# Interface preferences of a minibinder against a TNase-like domain

The target is a TNase-like domain of Staphylococcal nuclease domain-containing protein 1 from *Schizosaccharomyces pombe*. The site spans several strands and neighbouring loops, combining a hydrophobic surface with a cluster of arginines.

Target sequence: KKLNGIVETIRNGDQVRVRLFLSPKQHQLVTISLAGVRCPRSTFTATSPEQTSSEQEPCGDEAKQFVVTRLLQRNVVIELLDLAPNGVSFLGNVLHPAGNIATFLLSSGLGRVADNHISALGPETMQSLRTIERKAKISRLGIWKN

Starting binder sequence: LSLSSWIRLIQAQAALFRAFGGEDDDDIDDEQAAVIAEIMRRVLRELRRGNTKNAYRVMRRLLREYLRERQ

Computed backbone of the complex, before any changes:
Amino acid sequence: KKLNGIVETIRNGDQVRVRLFLSPKQHQLVTISLAGVRCPRSTFTATSPEQTSSEQEPCGDEAKQFVVTRLLQRNVVIELLDLAPNGVSFLGNVLHPAGNIATFLLSSGLGRVADNHISALGPETMQSLRTIERKAKISRLGIWKN
Amino acid sequence: LSLSSWIRLIQAQAALFRAFGGEDDDDIDDEQAAVIAEIMRRVLRELRRGNTKNAYRVMRRLLREYLRERQ
């Protein structure tokens, strides 16, 4: 099932906060975890000048920026599939007019297939995502540079 | 799961955040998040079974139990 929304915040390449329009008069901010993809973690903006982030993974900032440039403040369609494993975000597809952002992350080498999403996506969809990931790996894109 | 059931699940989550004095998952600590996650899983299970009224009853019961334990 699909809902319209506007992307307000990008946390990481695989996690966005979307203001969903539930009806003409009701909206709700929710956190969406992208189904089928896991992106490297990006750096945090420190809350004070003395803090440093030690949690950056290679290509994490690139994956976040990829999503920022394409989705931030944009209208999207959200296809809800399940609760995410953490139970407080929703697992879903984020549909850009050009297609599913998760597939673009994979094809650009900016994410890996998330095997633990198979119950939400099913084996055919998971295989399709793995094919996209393999092409990016063969092309040595992003994460796959070596 | 129907669109109306997804909307009910989203609204249930918002109500749970408000019960802990917040508006979203950025406003809660890890213990609160674990409680909300358990309640949400139970609500989703009932909604998938078509038991909309039972989903509401389960949410209210579990939230009440959590609040009682804090006394």

The 71-residue minibinder lays its first two helices against a surface that includes target Leu80, Leu83, Val88 and Phe90. The acidic loop between them faces target Arg11 and Arg17. All structures and outcomes described here are computed predictions, not measurements. Each variant is made from, and compared with, the current lead, initially the starting design.

## 1. I7F and D24W

With I7F and D24W, the variant ranks lower and is set aside. In the binder's first helix, Phe7 keeps the isoleucine's contact with target Leu22 and also reaches target Leu3. In its loop, Trp24 lies against target Thr9, Arg17 and Thr31, but gives up the aspartate's salt bridge to that arginine. Binder Gln11 also loses its hydrogen bond to target Gln26, so the added packing may not repay what it displaces.

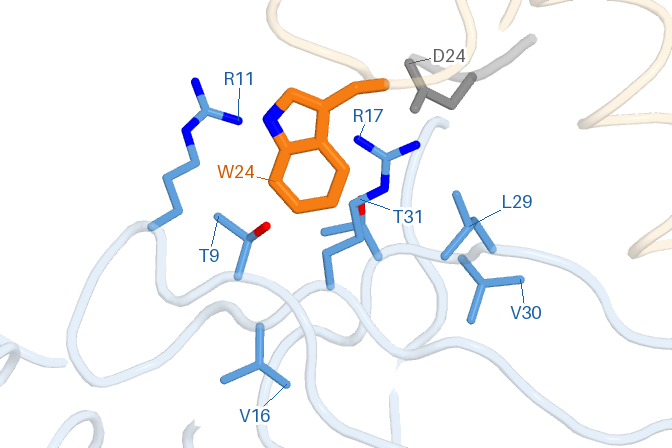
D24W is shown near target Thr9, Arg17 and Thr31, with the old side chain gray, the new one orange and target residues blue. In every panel, a dashed line is a polar contact in that particular model; the discussion ignores those that don't recur across predictions.

## 2. L1D, D26Y and L44Y

Combining L1D, D26Y and L44Y leaves the rank about the same, and the current lead stays. Binder position 1 has little contact before or after. In the loop, Tyr26 trades salt bridges to target Arg11 and Arg17 for packing against target Arg11 and Phe44. On the second helix, Tyr44 gains a hydrogen bond to target Asp82, while binder Arg48 loses its salt bridge there. The gains and losses may cancel.

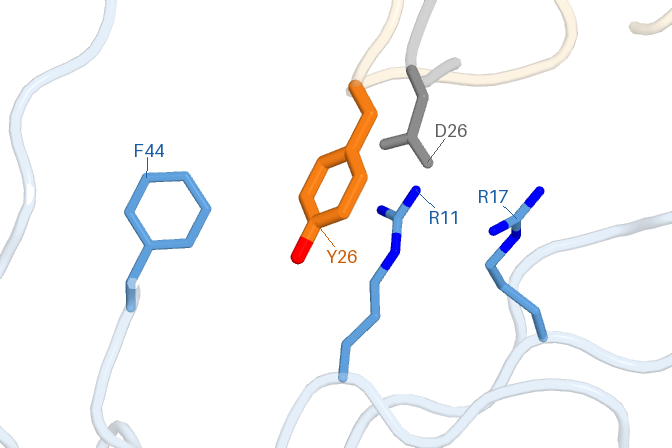
D26Y is shown with target Arg11, Arg17 and Phe44.

## 3. D24T and M40S

The variant carrying D24T and M40S ranks better and becomes the current lead. Binder Thr24 replaces a salt bridge with packing against target Arg17 and Leu29. On the second helix, the smaller Ser40 still meets target Leu83 but no longer reaches Phe90, and binder Ile10 gains target Leu80. Less bulk may let the helices settle more favourably, although neither edit can be credited alone.

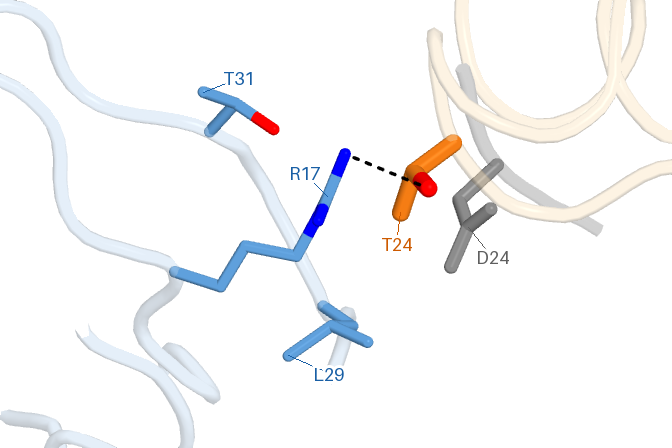
D24T is shown with target Arg17, Leu29 and Thr31.

## 4. W6F, T24D and D25E

Together, W6F, T24D and D25E rank slightly higher and are carried forward. Binder Phe6 covers target Leu80, Leu81, Asp82 and Phe90 as tryptophan does, suggesting that the larger ring is dispensable. Binder Asp24 restores the salt bridge to target Arg17, while the adjacent Glu25 lets go of that arginine but stays bonded to target Arg11 and Thr31. Since the threonine is reversed without a net cost, Ser40 may account for the previous gain.

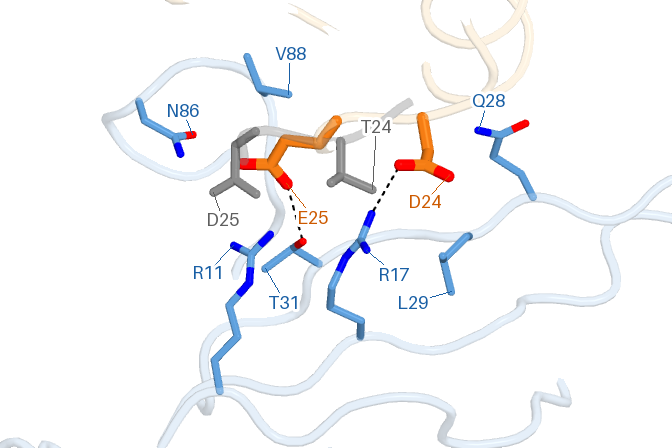
D25E and T24D are shown with target Arg11, Arg17, Leu29 and Thr31.

## 5. L3Y and A37S

Introducing L3Y and A37S gives a variant that ranks worse, so neither is kept. Early in the first helix, binder Tyr3 adds target Lys2 to the leucine's contacts. On the second, Ser37 adds a hydrogen bond to the backbone of target Asn86. Binder Gln13, however, loses its bond to the backbone of target Gly87, which may matter more than these additions.

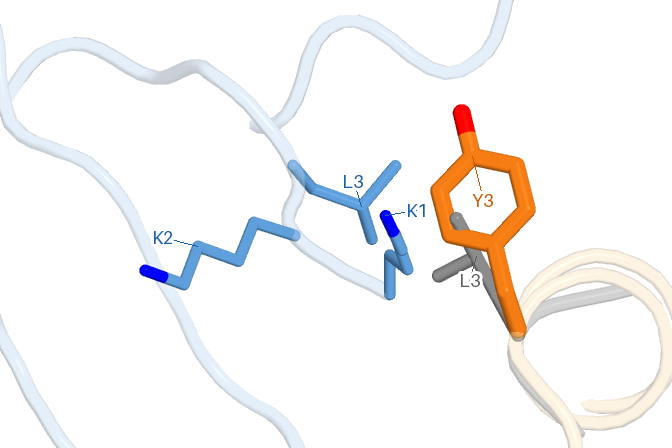
L3Y is shown with target Lys1, Lys2 and Leu3.

## 6. L9F, I10H and D24Y

The combination of L9F, I10H and D24Y ranks far worse and is discarded. The binder shifts on the target. Its Ile10 packs against target Leu22, Gln28 and Phe90, whereas His10 meets target Val30 and hydrogen-bonds to the Thr31 backbone. Binder Phe9 gains target Leu83, and binder Tyr24 forfeits the aspartate's salt bridge. A polar ring in a largely hydrophobic patch could drive the shift, but the edits are not separated.

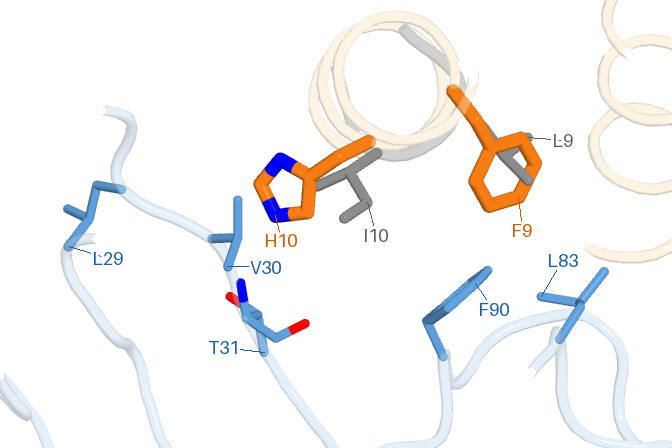
I10H and L9F are shown with target Val30, Thr31, Leu83 and Phe90, with the old binder overlaid on the new pose.

## 7. L3Y and F17K

Pairing L3Y with F17K ranks far lower, leaving the current lead in place. Binder Tyr3 touches the same residues as leucine. Further along that helix, Phe17 rests on target Val88, whereas Lys17 finds no lasting partner. Binder Asp26 also loses its salt bridge to target Arg17. The drop exceeds that of the other L3Y variant, which suggests that exchanging this hydrophobic ring for a positive charge is costly.

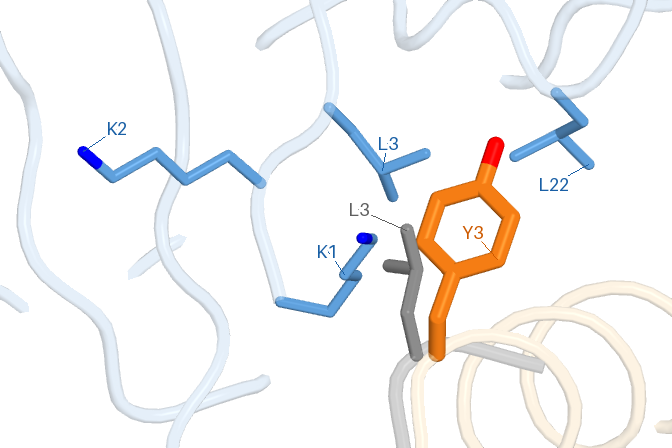
L3Y is shown with target Lys1, Lys2, Leu3 and Leu22.

## 8. F6I, Q13E and A33L

With F6I, Q13E and A33L, the design ranks far worse and is dropped. Binder Ile6 retains only target Leu80 from the phenylalanine's patch. Binder Glu13 loses the hydrogen bonds to the backbone of target Gly87 and Val88, plausibly because a carboxylate cannot donate them as an amide does. On the second helix, Leu33 packs more fully against target Val88 than alanine, without rescuing the variant.

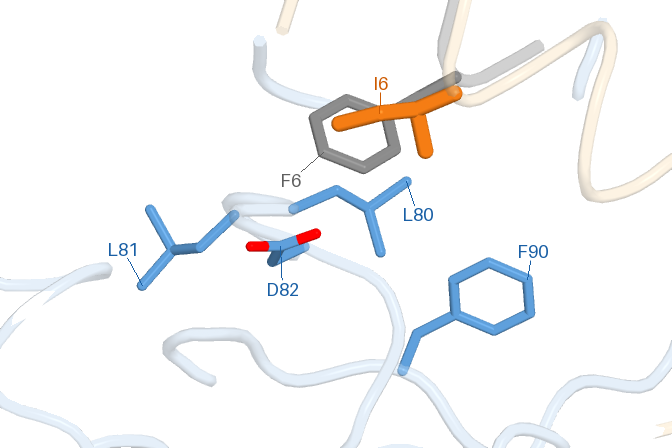
F6I is shown with target Leu80, Leu81, Asp82 and Phe90.

## 9. F6L and A14H

A variant with F6L and A14H ranks about level and is not adopted. Unlike isoleucine, binder Leu6 preserves the phenylalanine's contacts, so shape may matter more here than aromaticity. Binder His14 hydrogen-bonds to target Gln28, which alanine only grazes, but there is no net benefit.

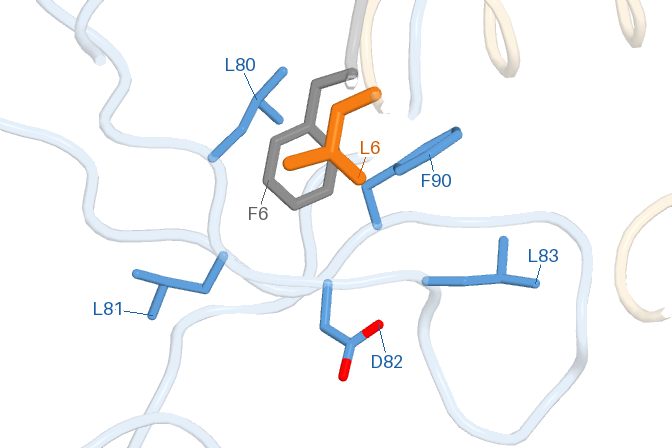
F6L is shown with target Leu80, Leu81, Asp82 and Phe90.

## 10. F6Q and D24T

The edits F6Q and D24T rank slightly better and enter the current lead. Binder Gln6 gives up the ring's broad coverage, packs against target Leu3 and Leu80, and hydrogen-bonds to the backbone of the latter. Binder Thr24 swaps the salt bridge to target Arg17 for a hydrogen bond and packing. Satisfying a backbone group on a target strand may offset the lost hydrophobic contact, though either edit could supply the small gain.

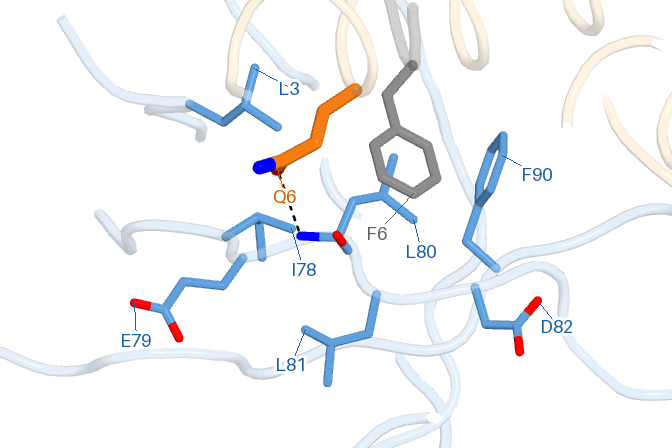
F6Q is shown with target Leu3, Leu80, Leu81 and Phe90.

## 11. Q13L and L67R

After Q13L and L67R, the variant ranks lower and is not retained. Binder Leu13 still packs against target Val88 and Phe90 but cannot hydrogen-bond to the Gly87 backbone. Position 67, on the binder's third helix, makes no persistent target contact with either side chain. Loss of the amide is therefore the likelier cause, consistent with Q13E.

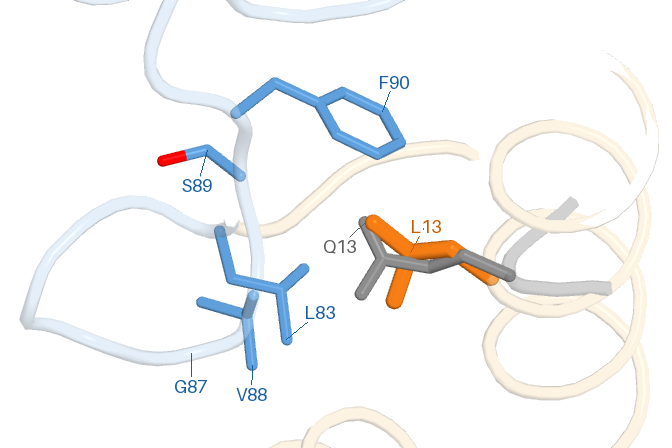
Q13L is shown with target Gly87, Val88 and Phe90.

## 12. E23I and T24Y

The rank is essentially unchanged by E23I and T24Y, so the current lead stands. Binder Ile23 loses the salt bridge to target Arg19 but stays against Leu29. Binder Tyr24 loses the threonine's hydrogen bond while extending its packing to target Val30. This part of the loop appears tolerant, and tyrosine here is unlikely to explain variant 6 by itself.

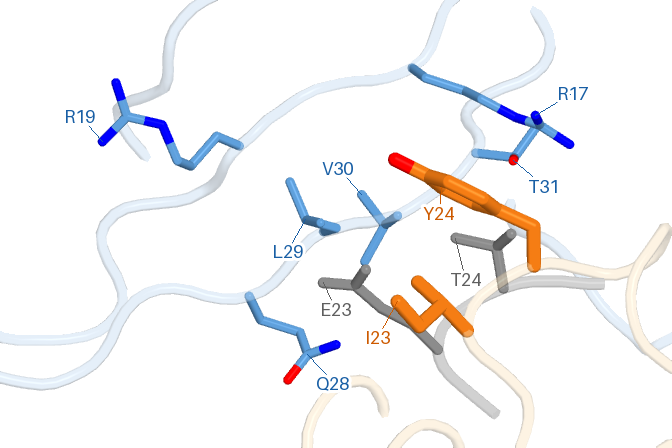
T24Y and E23I are shown with target Arg17, Arg19, Leu29 and Val30.

## 13. L3W, Q6I and F17I

Applying L3W, Q6I and F17I yields a variant that ranks far lower and is rejected. Binder Trp3 reaches no new partner, Ile6 loses the backbone hydrogen bond to target Leu80, and Ile17 only brushes target Val88. Binder Ile10 also parts from target Phe90. Isoleucine branches close to the backbone and may fit poorly at positions 6 and 17.

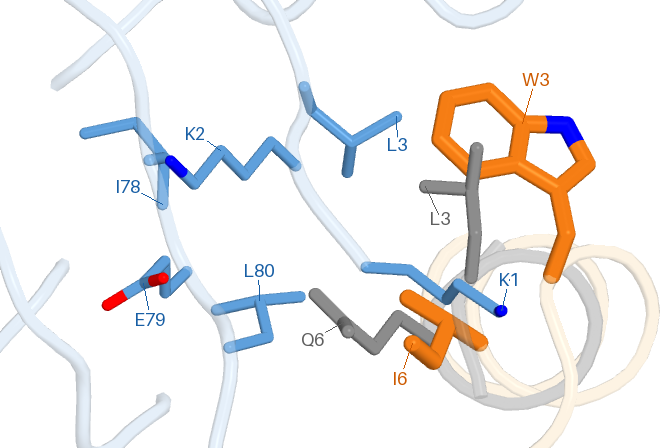
L3W and Q6I are shown with target Lys1, Lys2, Leu3 and Leu80.

## 14. E25P and A33L

With E25P and A33L, the variant ranks worse, and both edits are left behind. Binder Glu25 forms salt bridges to target Arg11 and Arg17 and a hydrogen bond to Thr31, whereas Pro25 keeps only the contact with target Val88. Binder Leu33 again packs against that valine. The lost polar network is a plausible cause, although A33L appears only in variants that rank lower.

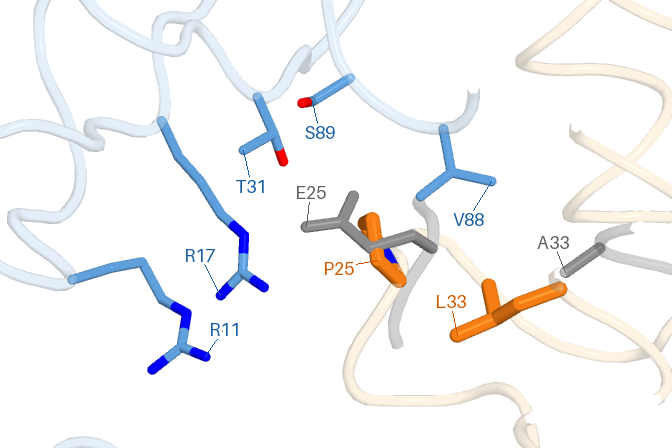
E25P and A33L are shown with target Arg11, Arg17, Thr31 and Val88.

## The resulting design and the target's preferences

The best design is variant 10, which carries W6Q, D24T, D25E and M40S relative to the start. It ranks far better than the starting design, and its interface is predicted with confidence.

Final binder sequence: LSLSSQIRLIQAQAALFRAFGGETEDDIDDEQAAVIAEISRRVLRELRRGNTKNAYRVMRRLLREYLRERQ

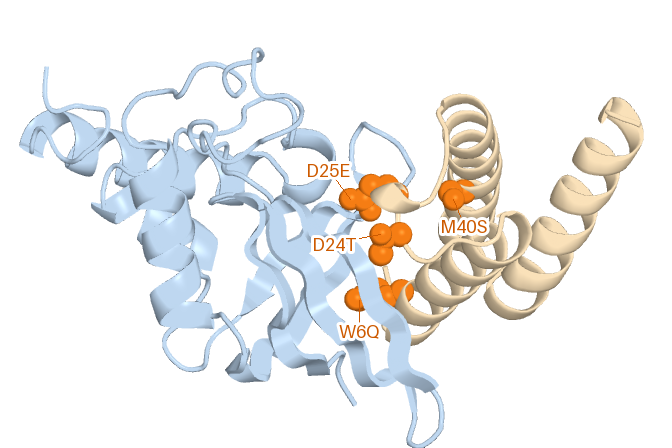
The final complex is shown with the target pale blue, the binder pale orange and side chains that differ from the start as orange spheres.

The predictions favour a first helix that combines hydrophobic packing with hydrogen bonds to the target backbone. Binder Leu3, Ile10 and Phe17 supply packing, while the Gln13 amide bonds to target Gly87. Binder position 6 accepts glutamine, phenylalanine or leucine beside target Leu80. On the second helix, a small serine at position 40 appears to suit the surface at target Leu83. In the binder's loop, an acid at position 25 is favoured opposite target Arg11 and Arg17, whereas positions 23, 24 and 26 can give up their charge in some combinations.

The predictions disfavour binders with large aromatics at position 3, isoleucine at 6, histidine at 10, proline at 25 or leucine at 33, and those that replace Gln13 or Phe17. Because every variant combines edits, these preferences for individual positions remain inferences.